Substitutions in a minibinder against a NIPSNAP domain-containing protein

The target is a NIPSNAP domain-containing protein from Pseudomonadota.

Target sequence: MAFFEIRQYRIRPGKMDAWLELMHSEIIPFQVTHGLVLCGSYQGEEDDSVYFWIRRFEDDAQCKKFYKDVYESDKWVNDLAPRVGEVMDRDGMVVHRVKATAMSPLQ

Starting binder sequence: MSAEEERELVIQRYNELIEKARALGLPESEIEEINRLFEQVLEKLKDDADKLENMRRTIERFIRRTGPGRLRVYAAYLKYLLKQ

Here is the predicted structure of the unmutated complex.
């Protein structure tokens, strides 16, 4: 059964442009090679420290494999994760696993 | 499956993606840029069956969900593959 992750991040002061560059040039395309379906990517209009994005998974098995292949990878552990920590405050991260309701345009 | 066979399927799926992009009215200038990137990636990966299979499956995911803005994500993915 397909589901979504609504992921909200707190970006460190003055770091939104650096965060978006890292996301657009490396994190998102890296995750696409492992099956990411990106459903939205947004920054706060008035609160410029808020970023959130939406990922879709076909089922729990795909999600578990994705997490292993991405977050246990050498690229993530030794390159991307330290760079994320410089621009994003992990203590402010909120993630919701959700399912689409009948009127959601994304199913 | 051989690299040659996967490459043929990648091209077929890519053509399907571009047909959908044109049907949605996406600008030809954006399509031409993505075509250029796709040709470079395809040449780089031409002998690597596993990476070509991954590329084919990735295109198939984009075909299923070709809403507005998805070509920019696909272009970023192609640029990333060129840097690897």
């Amino acid at each position: 059964m397909a589901f979504f992750e609504i992921r909200q991040y707190r970006i460190r002061p003055g770091k939104m442009d650096a965060w978006l560059e890292l996301m657009h040039s490396e994190i998102i395309p890296f995750q696409v090679t492992h099956g990411l379906v990106l459903c939205g990517s947004y920054q706060g209009e008035e609160d410029d420290s808020v970023y959130f994005w939406i990922r879709r998974f076909e089922d729990d098995a795909q999600c578990k494999k994705f997490y292993k292949d991405v977050y246990e990878s050498d690229k993530w552990v030794n390159d991307l994760a330290p760079r994320v920590g410089e621009v994003m405050d992990r203590d402010g991260m909120v993630v919701h696993r959700v399912k689409a309701t009948a009127m959601s345009p994304l199913q | 499956m051989s690299a040659e066979e996967e490459r043929e399927l990648v091209i077929q799926r890519y053509n399907e993606l571009i047909e959908k992009a044109r049907a949605l009215g996406l600008p030809e200038s954006e399509i031409e840029e993505i075509n250029r990137l796709f040709e470079q990636v395809l040449e780089k990966l031409k002998d690597d069956a596993d990476k070509l299979e991954n590329m084919r499956r990735t295109i198939e995911r984009f075909i299923r969900r070709t809403g507005p803005g998805r070509l920019r994500v696909y272009a970023a993915y192609l640029k990333y593959l060129l840097k690897q």

All structures and outcomes here are computed predictions, and none has been measured.

Round 1. Problem: Do R70L and V73F give the target a stronger partner than the starting design, our first reference? Solution: No, a weaker one is predicted. In the binder's fourth helix, Arg70 hydrogen-bonds to the backbone of target Leu38, and Val73 grazes target Ile28, Val32 and Leu38. Leucine's side chain cannot make that bond, and phenylalanine needs more room. Either could matter, but the variant cannot be placed reliably on the target, so the cause stays open. Neither substitution is kept.

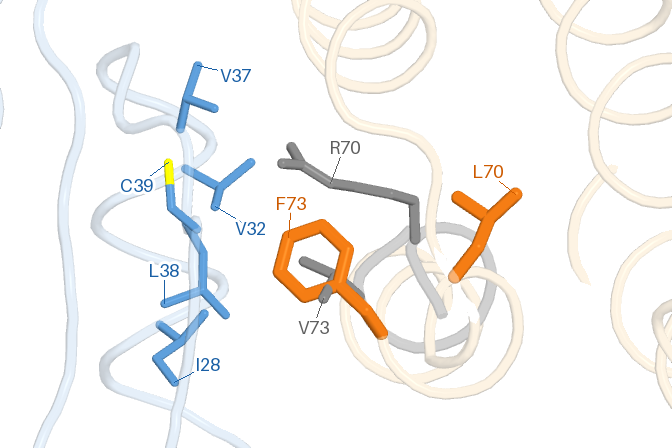
V73F and R70L are shown near target Ile28, Val32 and Leu38, with old side chains gray, new ones orange and target residues blue. The close-ups each come from a single predicted structure, whose polar contacts are dashed; the text counts only contacts that most of the models share.

Round 2. Problem: Do L24I and R70Q weaken the interaction between binder and target? Solution: No, the predicted interaction tightens greatly. Binder Gln70 keeps the hydrogen bond to the backbone of target Leu38, while binder position 24, in the first helix, makes no lasting contact as either residue. Binder Arg61 also gains packing against target Val37. A shorter, neutral hydrogen-bonding group may suit position 70, though the two effects cannot be separated. This design becomes the reference.

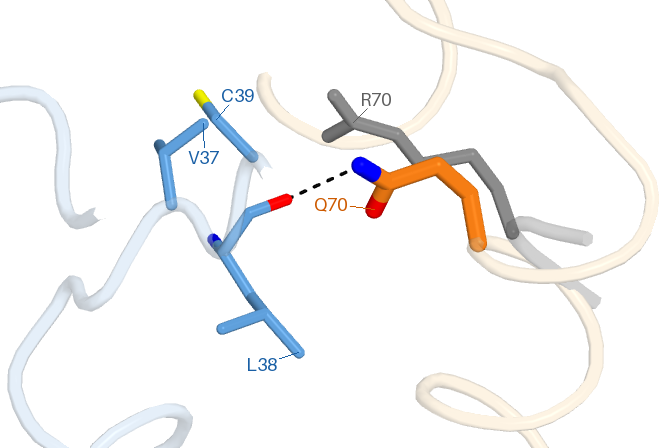
R70Q is shown with target Val37, Leu38 and Cys39.

Round 3. Problem: Is the effect of R61M and Y77Q on affinity positive, negative, or null? Solution: Strongly negative, by prediction. In the reference, Arg61 of the third helix lies against target Gly35 and Val37, and Tyr77 of the fourth covers target Val32 and Thr33. The variant has no dependable binding arrangement to inspect. Altering contacts on both helices at once may remove too much support, and the reference stands.

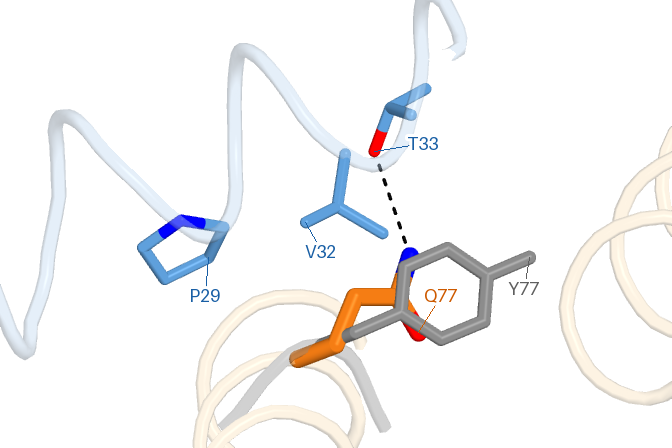
Y77Q is shown with target Pro29, Val32 and Thr33.

Round 4. Problem: Could you check whether A76L and Y77I give the target a stronger partner than the reference? Solution: No, the modelled partner is weaker. Binder Leu76 only brushes target His24 and Pro29, as alanine does. Binder Ile77 keeps target Val32 but trades Thr33 for Pro29, and binder Arg61 gains a hydrogen bond to the backbone of target Val32. Perhaps a branched side chain covers this target helix less well than a broad ring, although Leu76 may share the blame. Both are dropped.

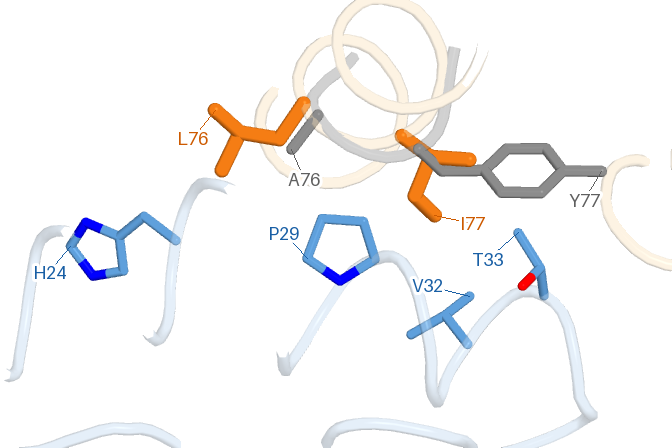
Y77I and A76L are shown with target His24, Pro29, Val32 and Thr33.

Round 5. Problem: Does L81N weaken the interaction? Solution: Yes, it is predicted to. Near the end of the binder's fourth helix, leucine and asparagine both only just reach target Thr33, but neighboring binder Tyr80 loses its packing on that threonine. Asparagine favors helices less than leucine does, so it may unsettle the turn that positions the tyrosine. Leu81 stays.

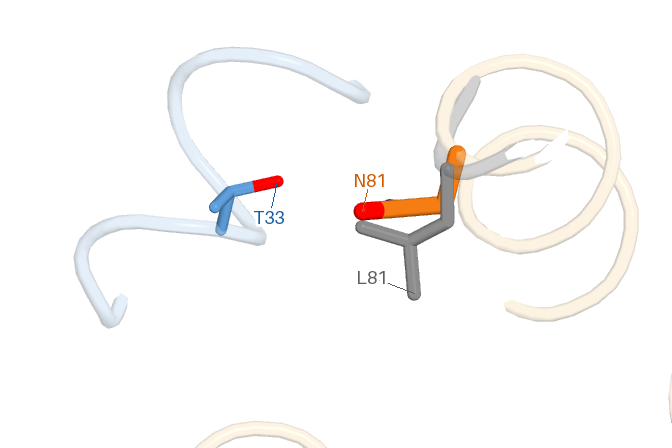
L81N is shown beside target Thr33.

Round 6. Problem: Is the effect of R64H and Y77S on affinity positive, negative, or null? Solution: The computed effect is negative. Binder Arg64, in the third helix, forms a salt bridge with target Glu58 despite lying near the positive target Arg56; histidine holds no steady contact. Binder Ser77 retains target Val32 but loses Thr33, against which binder Leu81 now packs. The lost charge pair and the lost ring are both plausible costs. The reference is unchanged.

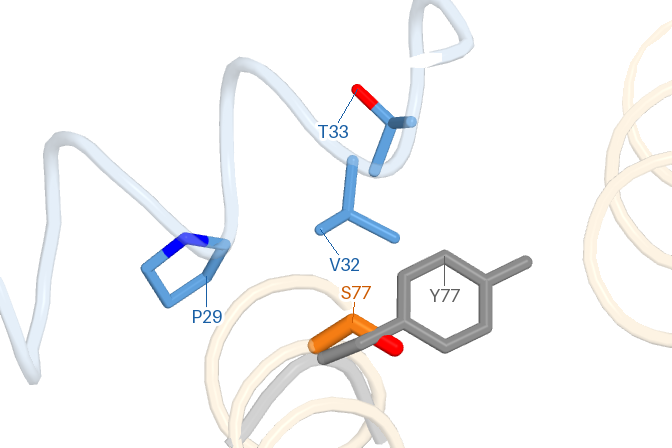
Y77S is shown with target Pro29, Val32 and Thr33.

Round 7. Problem: Does Y80R give the target a stronger partner? Solution: No, a far weaker one is expected. Binder Tyr80 rests against target Pro29, Phe30, Thr33 and Lys75, whereas with arginine the binder's placement becomes uncertain. A ring probably suits the proline and phenylalanine surface better than a flexible charged chain, which Lys75 might also repel. Tyr80 stays.

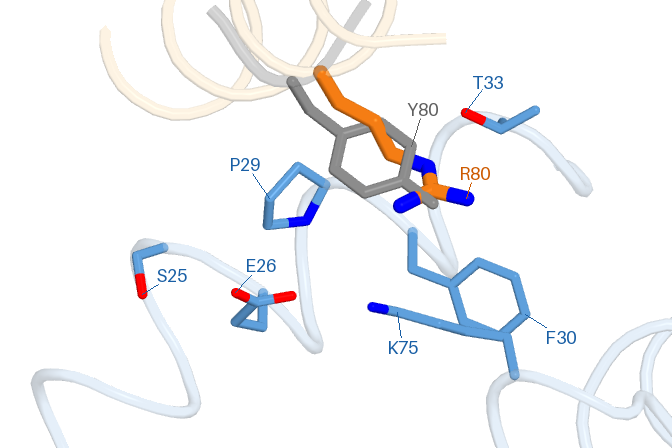
Y80R is shown with target Pro29, Phe30, Thr33 and Lys75.

Round 8. Problem: Does R65W weaken the interaction? Solution: Yes, the modelled interaction weakens. Arg65, in a binder loop, packs against target Val37 and Arg56, bringing two positive charges together. Tryptophan removes that pairing, keeps both contacts and also reaches target Phe4, Cys39 and Leu106. These contacts do not explain the loss, though so large a ring may be awkward to accommodate. The substitution is set aside.

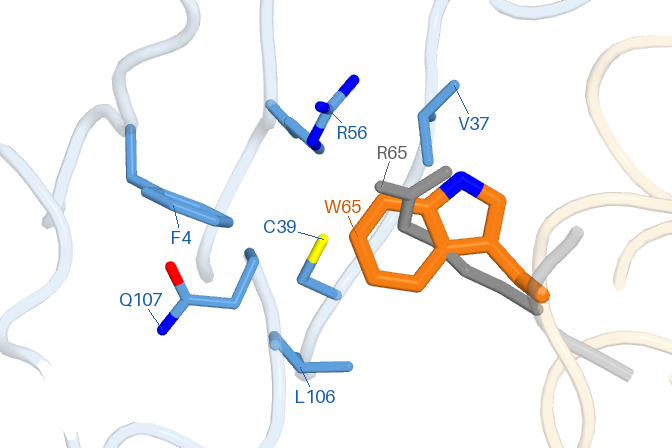
R65W is shown with target Phe4, Val37, Cys39, Arg56 and Leu106.

Round 9. Problem: Is the effect of G67S on affinity positive, negative, or null? Solution: The predicted effect is strongly positive. This binder loop position has no persistent target contact before or after. Elsewhere, binder Arg61 exchanges its packing on target Val37 for a hydrogen bond to the backbone of target Val32. Serine is less flexible than glycine, so it may act indirectly by steadying the loop between the two contacting helices. Ser67 joins the reference.

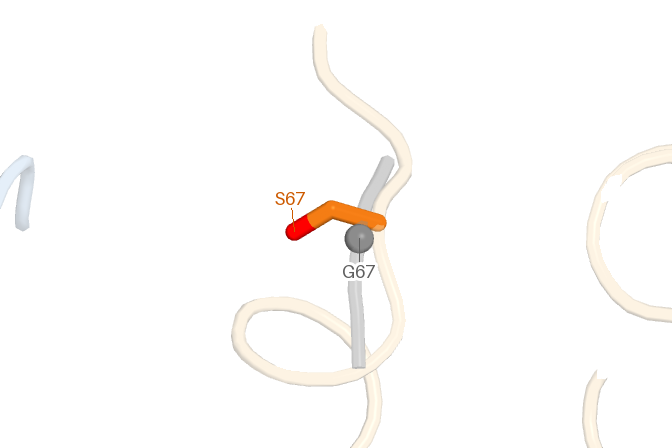
G67S is shown with no target residue close enough to be drawn.

Round 10. Problem: Can you tell whether V73L gives the target a stronger partner than the reference? Solution: No, the predicted partner is much weaker. Binder Val73 only skims target Ile28, Val32 and Leu38, while leucine packs against them. Added hydrophobic contact would ordinarily seem helpful, so the contacts alone give no explanation. The longer side chain may prop the surfaces apart. Val73 stays.

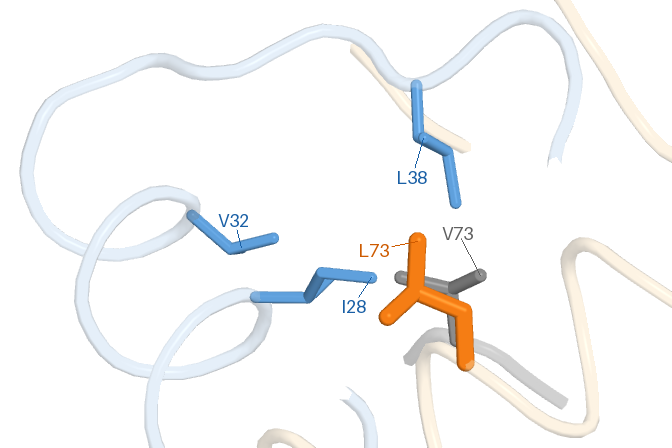
V73L is shown with target Ile28, Val32 and Leu38.

Round 11. Problem: Do R65F and Q84N weaken the interaction? Solution: No, the computed interaction tightens. Binder Arg65 lies against the like-charged target Arg56; phenylalanine keeps that packing without the charge and adds target Val37 and Leu106. Binder Arg64 now sits near Arg56, and the binder's last residue grazes target Lys75 as either amide. The nonpolar packing of Phe65 is the likelier cause, although it is not tested alone. Both substitutions enter the reference.

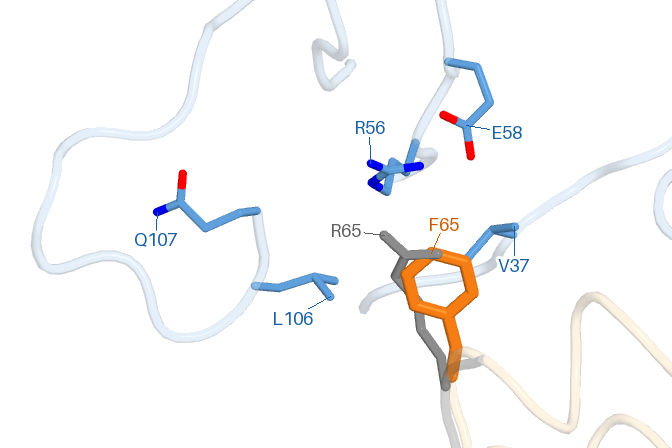
R65F is shown with target Val37, Arg56, Glu58 and Leu106.

Round 12. Problem: Is the effect of R64K and F65Y on affinity positive, negative, or null? Solution: Negative, as modelled. Binder Lys64 preserves both the salt bridge to target Glu58 and the closeness to target Arg56. Binder Tyr65 keeps target Leu106 but loses Val37 and Arg56. The added hydroxyl may sit poorly on this partly nonpolar patch, though lysine could also be an imperfect stand-in for arginine. Neither is carried forward.

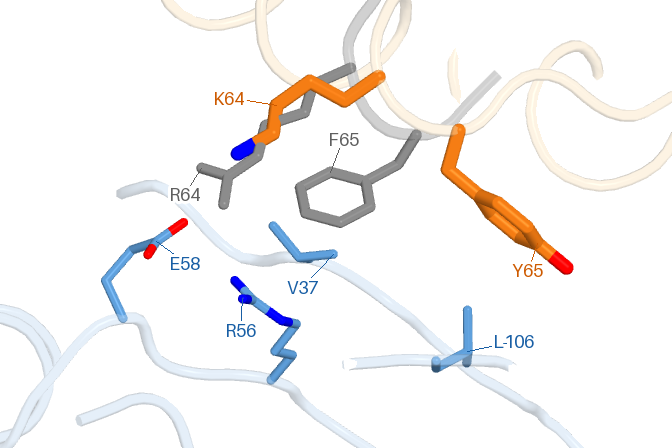
F65Y and R64K are shown with target Val37, Arg56, Glu58 and Leu106.

Round 13. Problem: Do Q70I and Y77M give the target a stronger partner? Solution: No, a much weaker one is predicted. In the reference, Gln70 bonds to the backbone of target Leu38 and Tyr77 lies across target Val32 and Thr33. No trustworthy complex emerges for the variant, so we can only infer the costs: isoleucine has no side-chain group for that bond, and methionine has no ring. The reference holds.

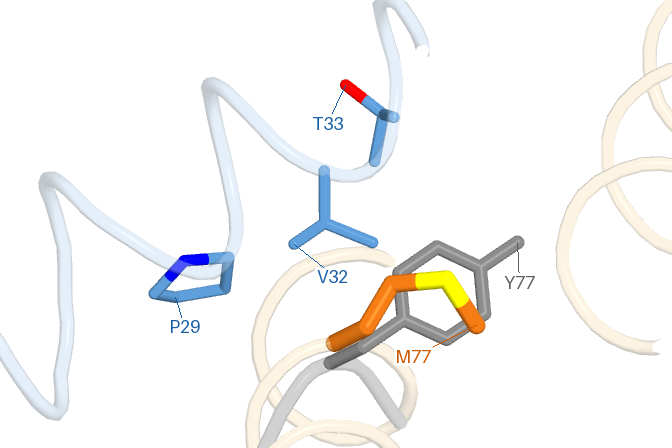
Y77M is shown with target Pro29, Val32 and Thr33.

Round 14. Problem: Does Y80F weaken the interaction? Solution: No, the predicted interaction is essentially unaffected. Binder Phe80 meets target Glu26, Pro29, Phe30, Thr33 and Lys75 just as tyrosine does. Taken with Y80R, this suggests that the ring does the work and the hydroxyl adds little. The reference keeps Tyr80.

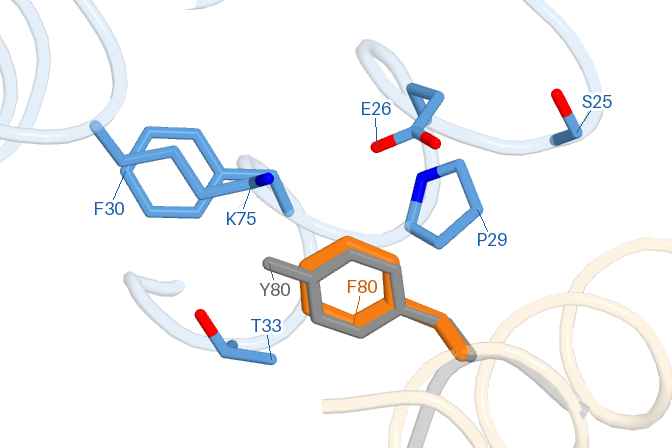
Y80F is shown with target Glu26, Pro29, Phe30, Thr33 and Lys75.

Round 15. Problem: Is the effect of F62W and R64Y on affinity positive, negative, or null? Solution: The computed effect is strongly negative. In the binder's third helix, Trp62 adds target Leu38 to phenylalanine's contact with Val32, but Tyr64 loses the salt bridge to target Glu58 and finds no stable partner. Binder Arg61 takes up Glu58 and Val37, and binder Ala76 packs against target Pro29. Meanwhile, binder Arg61 and Gln70 lose their hydrogen bonds to the target backbone. Added bulk, lost charge or both may shift the interface. The pair is discarded.

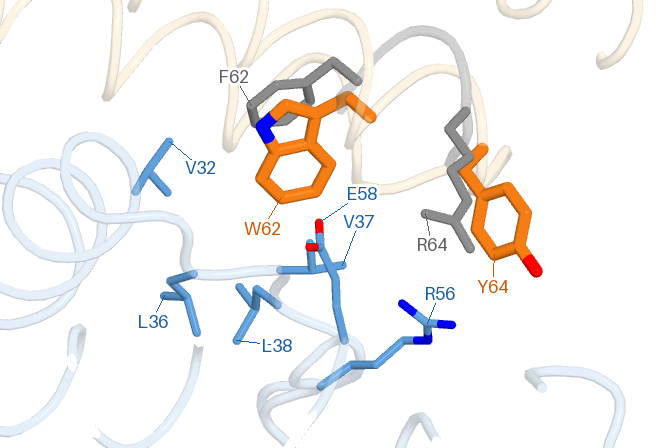
F62W and R64Y are shown with target Val32, Leu38, Arg56 and Glu58.

Round 16. Problem: Do Y14H and F65Y give the target a stronger partner than the reference? Solution: No, a weaker one is expected. Binder position 14, in the first helix, has no steady target contact either way. Binder Tyr65 this time retains target Val37, Arg56 and Leu106 and adds a hydrogen bond to Arg56, so the contacts leave the loss unexplained. Stripping water from the hydroxyl may cost more than the bond returns, or His14 may disturb the binder's fold. Neither is kept.

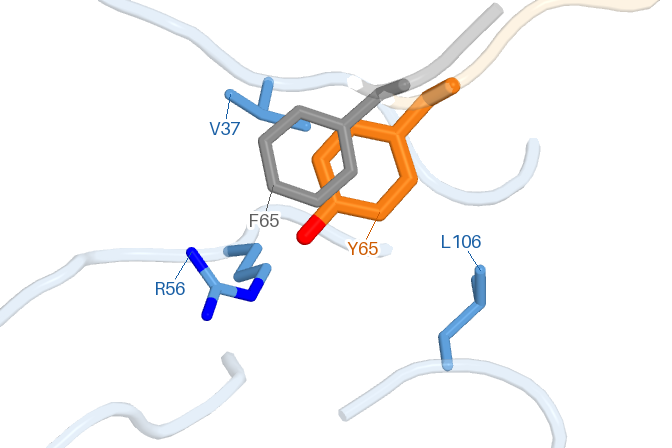
F65Y is shown with target Val37, Arg56 and Leu106.

The best design is the reference from round 11, carrying L24I, R65F, G67S, R70Q and Q84N. It is predicted to bind far better than the start, and its interface is modelled with confidence.

Final binder sequence: MSAEEERELVIQRYNELIEKARAIGLPESEIEEINRLFEQVLEKLKDDADKLENMRRTIERFIRFTSPGQLRVYAAYLKYLLKN

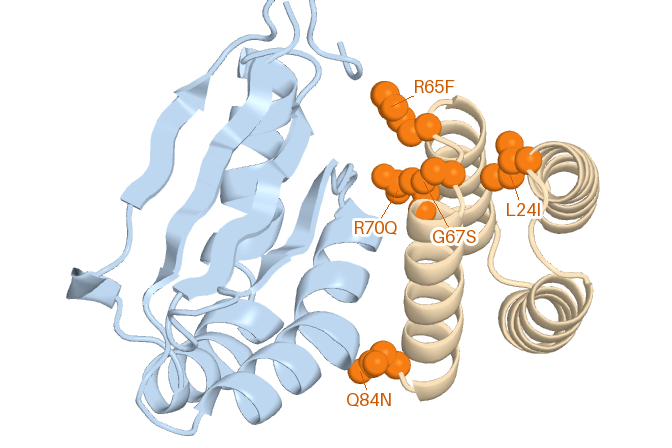
The final complex is shown with the target pale blue, the binder pale orange and side chains that differ from the start as orange spheres.

What, then, does this target want from a binder? The predictions favor aromatic side chains along the target helix bearing Pro29, Val32 and Thr33: binder Phe62, Tyr77, and tyrosine or phenylalanine at 80. They favor phenylalanine at binder position 65, against target Val37, Arg56 and Leu106, and arginine at 64, paired with target Glu58. Binder Asn54, Arg61 and Gln70 supply hydrogen bonds to the backbone of target Thr33, Val32 and Leu38, respectively, although Asn54 is never varied. Binder Ser67 and Leu81 appear to help indirectly.

The predictions disfavor enlarging binder Val73, or placing tryptophan at 65, arginine at 80 or asparagine at 81. Designs that replace Tyr77 or Arg64, make position 70 nonpolar, or carry Met61, Trp62 or Tyr65 also fare worse, though each is tried only alongside another substitution. At positions 65 and 73 especially, the predictions favor a side chain of suitable size over one that simply touches more of the target.